Researcher: The target is the transcriptional repressor NrdR: MKCPYCDHTDTRVSDSRESKDQTSIKRRRECQNCEKRFSTYEKVLKLDLEVRKSNGQIEEFNIQKIKRSLLKACEKRPITLEQIENVLDGVLKDLKKVKEDHIPTDAIGKFVLKNIKDLDEIAFLKYAIVHNNYSSMNDFMKEIDKIKDFKGITYRRKPQKKCD

The starting minibinder is: NEIDELIDIGMKIYGVSPERKERFKKLYDTMKERLNGKVSLKLILTAIAYSDPDGYEEFEESPDWFIDDEEELEILKEFLKQ

Predicted complex (target, then binder):
């Protein structure tokens, strides 16, 4: 890796430490030319997973699709961006336990619903509405009845720096 | 009637203004005509969820994630562009 001070390419790792959640590695490096030290950070860039849709089509897993759907479900809810990222991390953790090469779309939806369930009941419902197939009005109303405070639903403006 | 109730509930959940109800009733009529009488609750509810001014752009970035049927997806895209 190139030294950020003198551009010499021979830099060596002197120490490596995992983060507390084991999702990243911090490395201490020393330049062999100028002897200055610097730190680098390693993280998984993407998962090589494929998704099986309900019609049988196969596509590449795209975490950004999940993030967009989650942001939509959390719109006008008292949910911070940090809480949304924690939901995504939980979904990725659940996906890593799957031993199959092709993950069913409904399994992904179930992982998302599992990770949002205790955070906000309305956000849970908003996500479930667009990702589940309700075969009848009665099935839909059963989900509505599970919401303890449906009549008390209050819509707020999102905090600009926390829920975008 | 059931479809009116579904639309009212969906609009309440997503905070959609009541004056837009007639648009969703027209979507219901379009769906019945183009899908030979078939009614997709998911199509109507998704249309409500993405009906605000920015909704088409948000939906277009992930159009196949929600609706697998090509004709249903086309009906939804046409509705959201209006």
């Amino acid at each position: 890796m190139k030294c950020p001070y003198c551009d010499h390419t021979d830099t060596r790792v002197s120490d490596s430490r995992e983060s507390k959640d084991q999702t990243s590695i911090k490395r201490r490096r020393e330049c062999q030319n100028c002897e200055k030290r610097f730190s680098t950070y390693e993280k998984v860039l993407k998962l090589d997973l494929e998704v099986r849709k309900s019609n049988g089509q196969i596509e590449e897993f795209n975490i950004q699709k999940i993030k967009r759907s989650l942001l939509k479900a959390c719109e006008k809810r008292p949910i911070t961006l940090e809480q949304i990222e924690n939901v995504l991390d939980g979904v990725l953790k659940d996906l890593k336990k799957v031993k199959e090469d092709h993950i069913p779309t409904d399994a992904i939806g179930k992982f998302v619903l599992k990770n949002i369930k205790d955070l906000d009941e309305i956000a849970f419902l908003k996500y479930a509405i667009v990702h589940n197939n309700y075969s009848s009005m009665n099935d839909f109303m059963k989900e509505i009845d599970k919401i303890k405070d449906f009549k008390g639903i209050t819509y707020r403006r999102k905090p600009q720096k926390k829920c975008d | 009637n059931e479809i009116d109730e579904l639309i009212d509930i969906g609009m309440k959940i997503y905070g959609v203004s009541p004056e837009r109800k007639e648009r969703f009733k027209k979507l219901y009529d379009t769906m019945k005509e183009r899908l030979n009488g078939k009614v997709s609750l998911k199509l109507i509810l998704t249309a409500i969820a993405y009906s605000d001014p920015d909704g088409y752009e948000e939906f277009e970035e992930s159009p196949d994630w929600f609706i697998d049927d090509e004709e249903e997806l086309e009906i939804l895209k046409e509705f959201l562009k209006q």

Modeller: All structures and outcomes here are computed predictions, not measurements.

Researcher: What does Leu41Ile/Lys42Tyr/Glu61Leu do to the binder?

Modeller: The modelled interaction gets weaker. In helix 3, Ile41 touches more of a target loop, and Tyr42 hydrogen-bonds to the target's Val130 backbone. But Leu61, in helix 4, cannot keep glutamate's salt bridge to the target's Arg68, and binder Glu58 loses its bridge to target Lys72. Those losses may outweigh the gains.

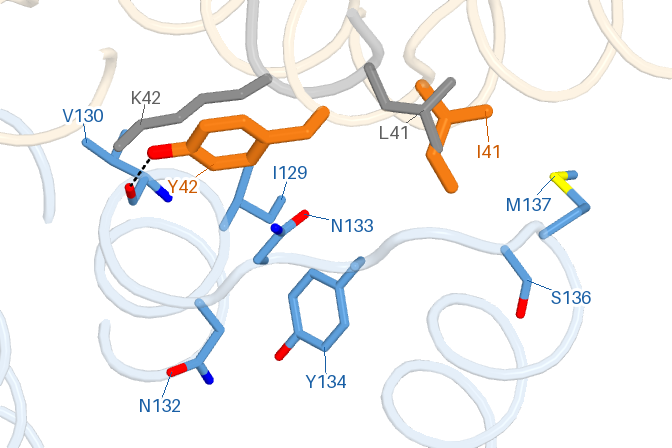
Lys42Tyr and Leu41Ile near the target's Val130, Asn133 and Ser136, with old side chains gray, new ones orange and target residues blue. Here and below, any dashes link polar atoms that lie close in one sampled model; some don't hold up in repeat predictions, and the text doesn't count them.

Researcher: And Asp52Ser/Glu61Trp?

Modeller: It scores below the starting design. Both changes remove salt bridges, from loop residue 52 to target Lys72 and from residue 61 to target Arg68. The pose shifts, Trp61 hydrogen-bonds to target Ser69, and binder Glu60 takes over Arg68, apparently without making up the difference.

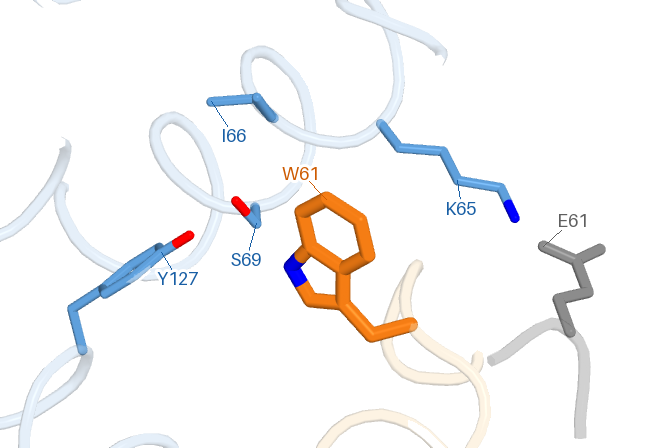
Glu61Trp beside the target's Lys65 and Ser69, with the old binder overlaid on the new pose.

Researcher: What about Lys42Arg/Pro63Tyr/Phe66Tyr?

Modeller: Predicted binding is stronger, and this becomes the incumbent. Pro63, in helix 4, had no stable contact. In a shifted pose, Tyr63 lies against the target's Val51, Phe61, Ile66 and Ile108 and hydrogen-bonds to its Glu59. Arg42 and Tyr66 leave the target's Val130 and His131 for Asn133 and Asp106, respectively. Covering hydrophobic surface with a ring plausibly helps, but no change is tested alone.

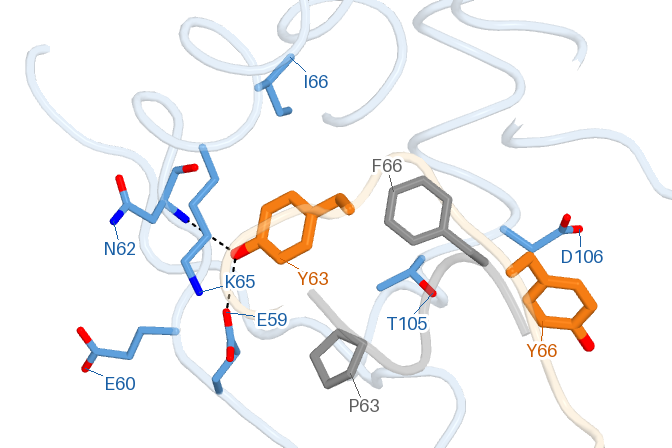
Pro63Tyr and Phe66Tyr near the target's Glu59, Ile66 and Asp106, with the old binder overlaid.

Researcher: How does Glu2Tyr/Leu45Ile fare on that background?

Modeller: It is predicted to impair binding. Tyr2, in helix 1, touches target Met137 just as glutamate did. In helix 3, Leu45 reached both Ile129 and Phe140 of the target, whereas isoleucine keeps only Ile129. Branching nearer the backbone may fit this hydrophobic patch less well.

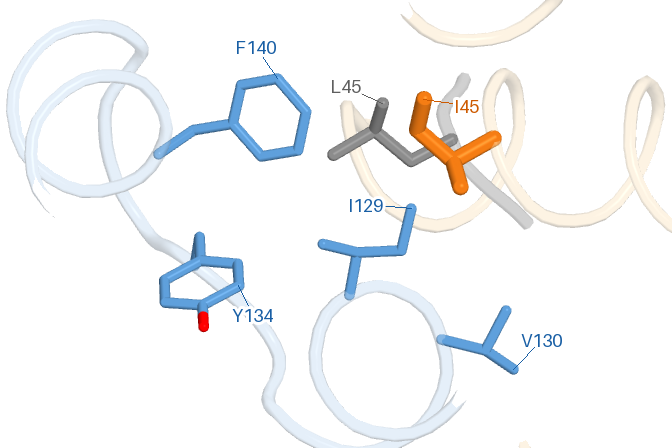
Leu45Ile with the target's Ile129 and Phe140.

Researcher: Leu41Ile/Glu61Ser?

Modeller: The modelled interaction is about unchanged, so the incumbent stays. Ile41 keeps target Ser136 but loses Tyr134. Glu61 by now only grazes the target, so serine probably has little to lose, and its backbone hydrogen-bonds to target Lys65.

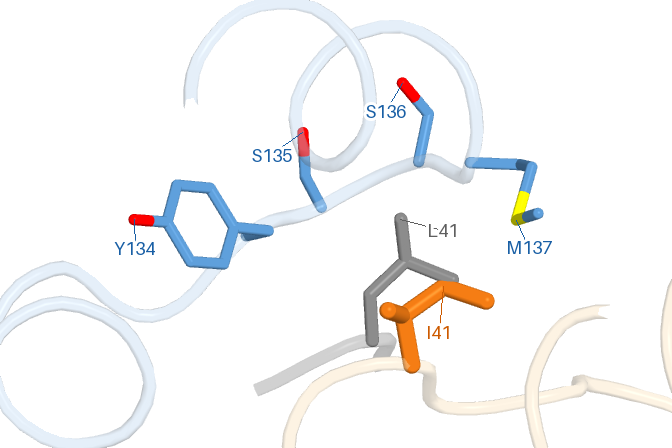
Leu41Ile near the target's Tyr134 and Ser136.

Researcher: What happens with Lys12Glu/Tyr14Phe/Glu33Lys/Asp54Asn?

Modeller: This variant scores above the incumbent and replaces it. In helix 1, Lys12 sat near the target's Arg156, and glutamate turns that repulsion into a salt bridge. Phe14 gives up tyrosine's hydrogen bond to the target's Lys126 backbone but, as the pose moves, meets its hydrophobic Ile122 and Leu125. Lys33 makes no lasting contact, and Asn54 only brushes target Lys76. The helix 1 changes look the likelier contributors.

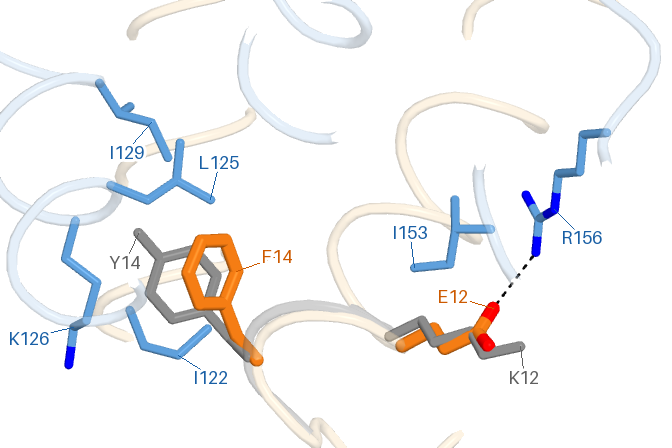
Tyr14Phe and Lys12Glu with the target's Ile122, Leu125 and Arg156, the old binder overlaid.

Researcher: And Leu41Gly/Thr46Val/Tyr50Lys/Tyr66Glu?

Modeller: Predicted binding is much weaker. In the incumbent, Tyr50 of helix 3 rests on the target's Lys72, Ala73 and Lys126, hydrogen-bonding to the Lys126 backbone. Tyr66 now sits among the target's Thr105, Gly109, Tyr127, Val130 and His131, with hydrogen bonds to Gly109 and Tyr127. Lys50 and Gly41 lose contact, Val46 hardly reaches target Val130, and Glu66 turns toward target Lys53 and Ser54. Losing both rings is probably costly.

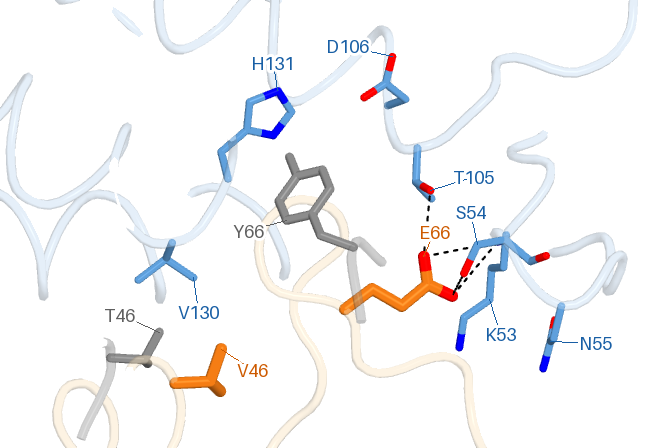
Tyr66Glu and Thr46Val near the target's Lys53, Thr105 and Val130.

Researcher: What about Tyr50Glu/Asp68Phe?

Modeller: It scores far below the incumbent. Glutamate might seem suited to the target's lysines, yet Glu50 only skims Lys72. Loop residue 68, which lay against target Ser54 and Asn55, barely reaches Ser54 as phenylalanine, and the pose shifts. Opposite charge seems a poor substitute for tyrosine's packing and hydrogen bond.

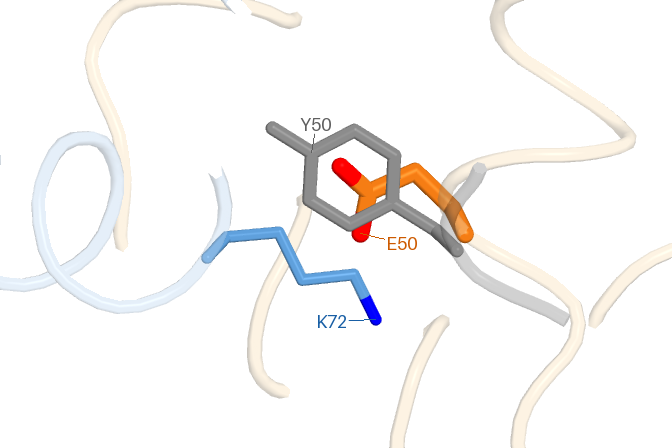
Tyr50Glu beside the target's Lys72, with the old binder overlaid.

Researcher: How about Ile13Trp/Glu60Trp/Tyr66Gln/Asp68Tyr?

Modeller: The modelled interaction gets much weaker. In helix 1, Trp13 keeps the target's Phe140 and Ile144 but loses Phe150 and Ile153. Gln66 abandons the site around target Tyr127, while the loop rings Trp60 and Tyr68 find little or nothing to touch. Added bulk apparently cannot replace fit.

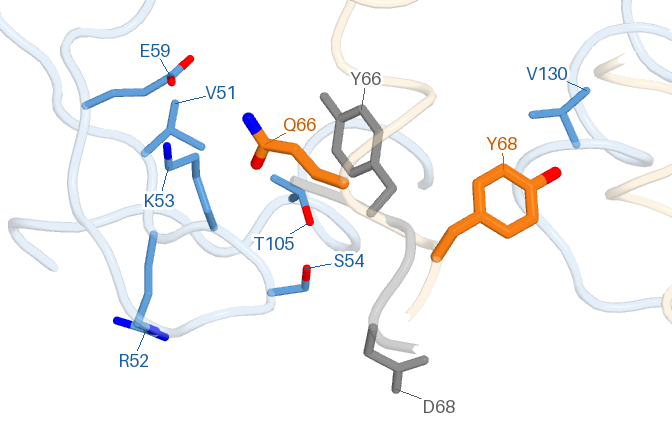
Tyr66Gln and Asp68Tyr near the target's Lys53, Ser54 and Thr105, with the old binder overlaid.

Researcher: And Leu35Gln/Leu80Tyr?

Modeller: This is predicted to improve binding, and it becomes the incumbent. Neither position, one in a loop and one in helix 5, steadily touches the target before or after, and Tyr66 even loses a backbone hydrogen bond to target Ser54. The contacts do not explain the gain.

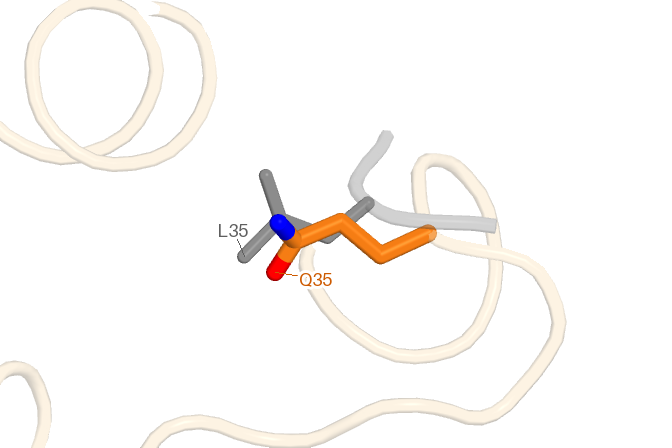
Leu35Gln, with no target residue close enough to draw.

Researcher: What does Tyr50Arg/Glu58Gly/Glu60Asp do?

Modeller: Predicted binding is far weaker. Arg50 loses tyrosine's hold and brings positive charge toward the target's lysines. In the following loop, Gly58 drops the salt bridge to target Lys72. Asp60 gains one to target Arg68, which seems insufficient compensation.

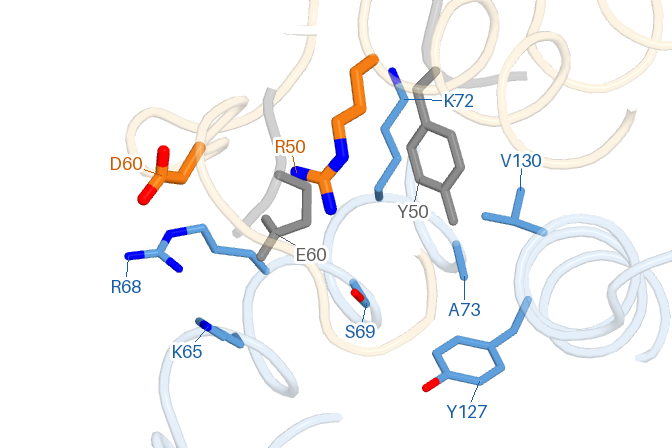
Tyr50Arg and Glu60Asp near the target's Arg68, Ser69 and Lys72.

Researcher: Glu12Ile/Ile13Leu/Pro53Glu?

Modeller: That scores below the incumbent. Leu13 keeps isoleucine's hydrophobic partners, but Ile12 loses target Ile153. In the loop, Glu53 bridges to target Lys72 while also approaching the like-charged Glu75. Binder Asp64 loses its bridge to target Lys53 too, so the cause is hard to assign.

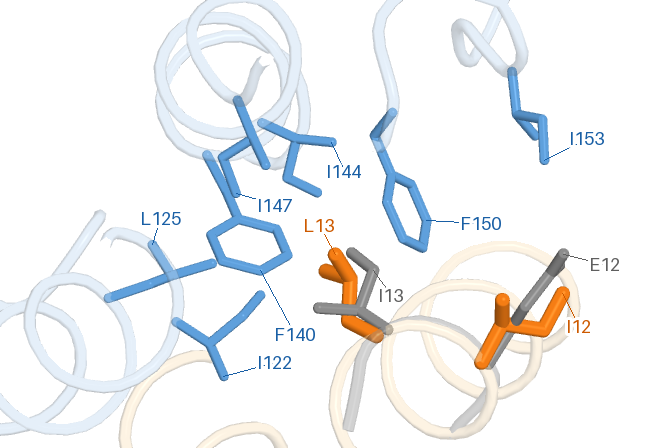
Ile13Leu and Glu12Ile with the target's Phe140, Phe150 and Ile153.

Researcher: What about Leu45Glu/Ala49Asp?

Modeller: It is predicted to impair binding severely, and the model cannot place the binder with confidence. Both helix 3 positions faced target Ile129, with Leu45 also against Phe140. Burying carboxylates on that nonpolar surface would be costly, a likely explanation.

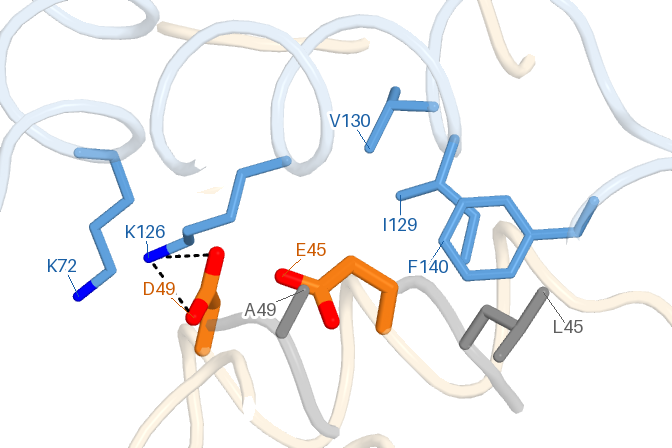
Leu45Glu and Ala49Asp with the target's Lys126, Ile129 and Phe140.

Researcher: And Glu60Met/Tyr66Arg?

Modeller: The variant falls far below the incumbent. Met60 loses target Ser69. In a shifted pose, Arg66 forms a salt bridge with target Asp106 but forfeits tyrosine's hydrogen bonds and most of its packing, suggesting that this site needs more than a charge pair.

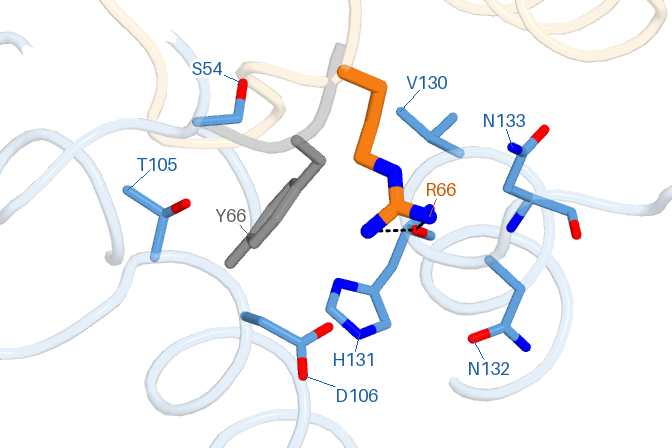
Tyr66Arg near the target's Asp106 and His131.

Researcher: How does Glu5Trp/Tyr66His fare?

Modeller: The modelled interaction becomes much weaker. In helix 1, Trp5 extends beyond target Met137 to Phe140, Met141 and the stretch from Arg157 to Pro159. But the pose moves, and His66 hydrogen-bonds to target His131 while losing Gly109 and Tyr127. The smaller ring may underfill the site, although Trp5 could also disturb the fit.

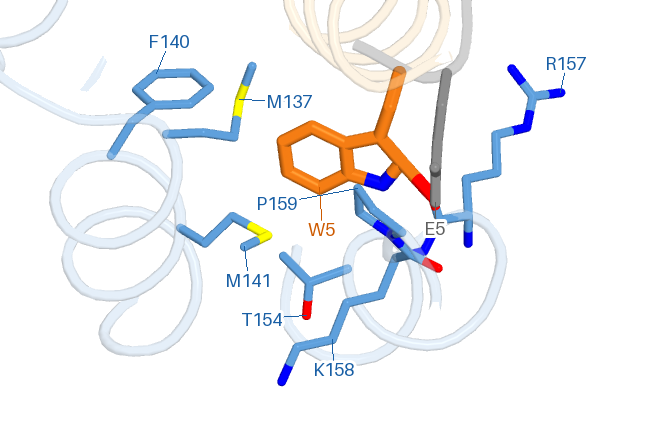
Glu5Trp near the target's Met137, Phe140 and Arg157.

Researcher: Which design is best overall?

Modeller: The one combining Lys42Arg/Pro63Tyr/Phe66Tyr, Lys12Glu/Tyr14Phe/Glu33Lys/Asp54Asn and Leu35Gln/Leu80Tyr. It scores far above the start, with a confidently predicted interface: NEIDELIDIGMEIFGVSPERKERFKKLYDTMKKRQNGKVSLRLILTAIAYSDPNGYEEFEESYDWYIDDEEELEILKEFYKQ

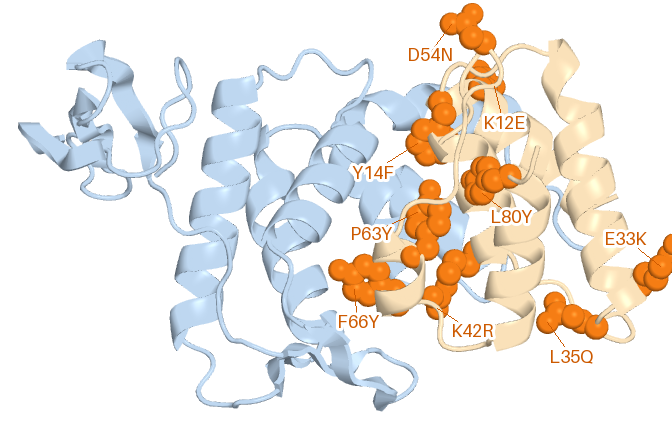
The final complex, with the target pale blue, the binder pale orange and side chains that differ from the start as orange spheres.

Researcher: What does this target want from a binder?

Modeller: The predictions favor hydrophobic side chains at binder positions 6, 9, 13, 14 and 45, covering the target's surface from Ile122 to Phe150, with leucine at 45 and a small uncharged neighbor at 49. They favor tyrosine at 50 and 66, where one side chain both packs and hydrogen-bonds. Every variant replacing either tyrosine scores far lower, though each carries other changes.

Binder Trp65, never varied, lies against target Ile66 and Ile108, while Tyr63 ends up touching only Val130. Acidic residues at 58 and 64 pair with the target's lysines, and Arg42 hydrogen-bonds to its Val130 backbone. Glu12 arrives with a gain, but its salt bridge does not persist.

The predictions argue against putting charges on the hydrophobic patch, trading a well-seated tyrosine for a salt bridge, or adding large rings at loop positions 60 and 68, where they find little to touch.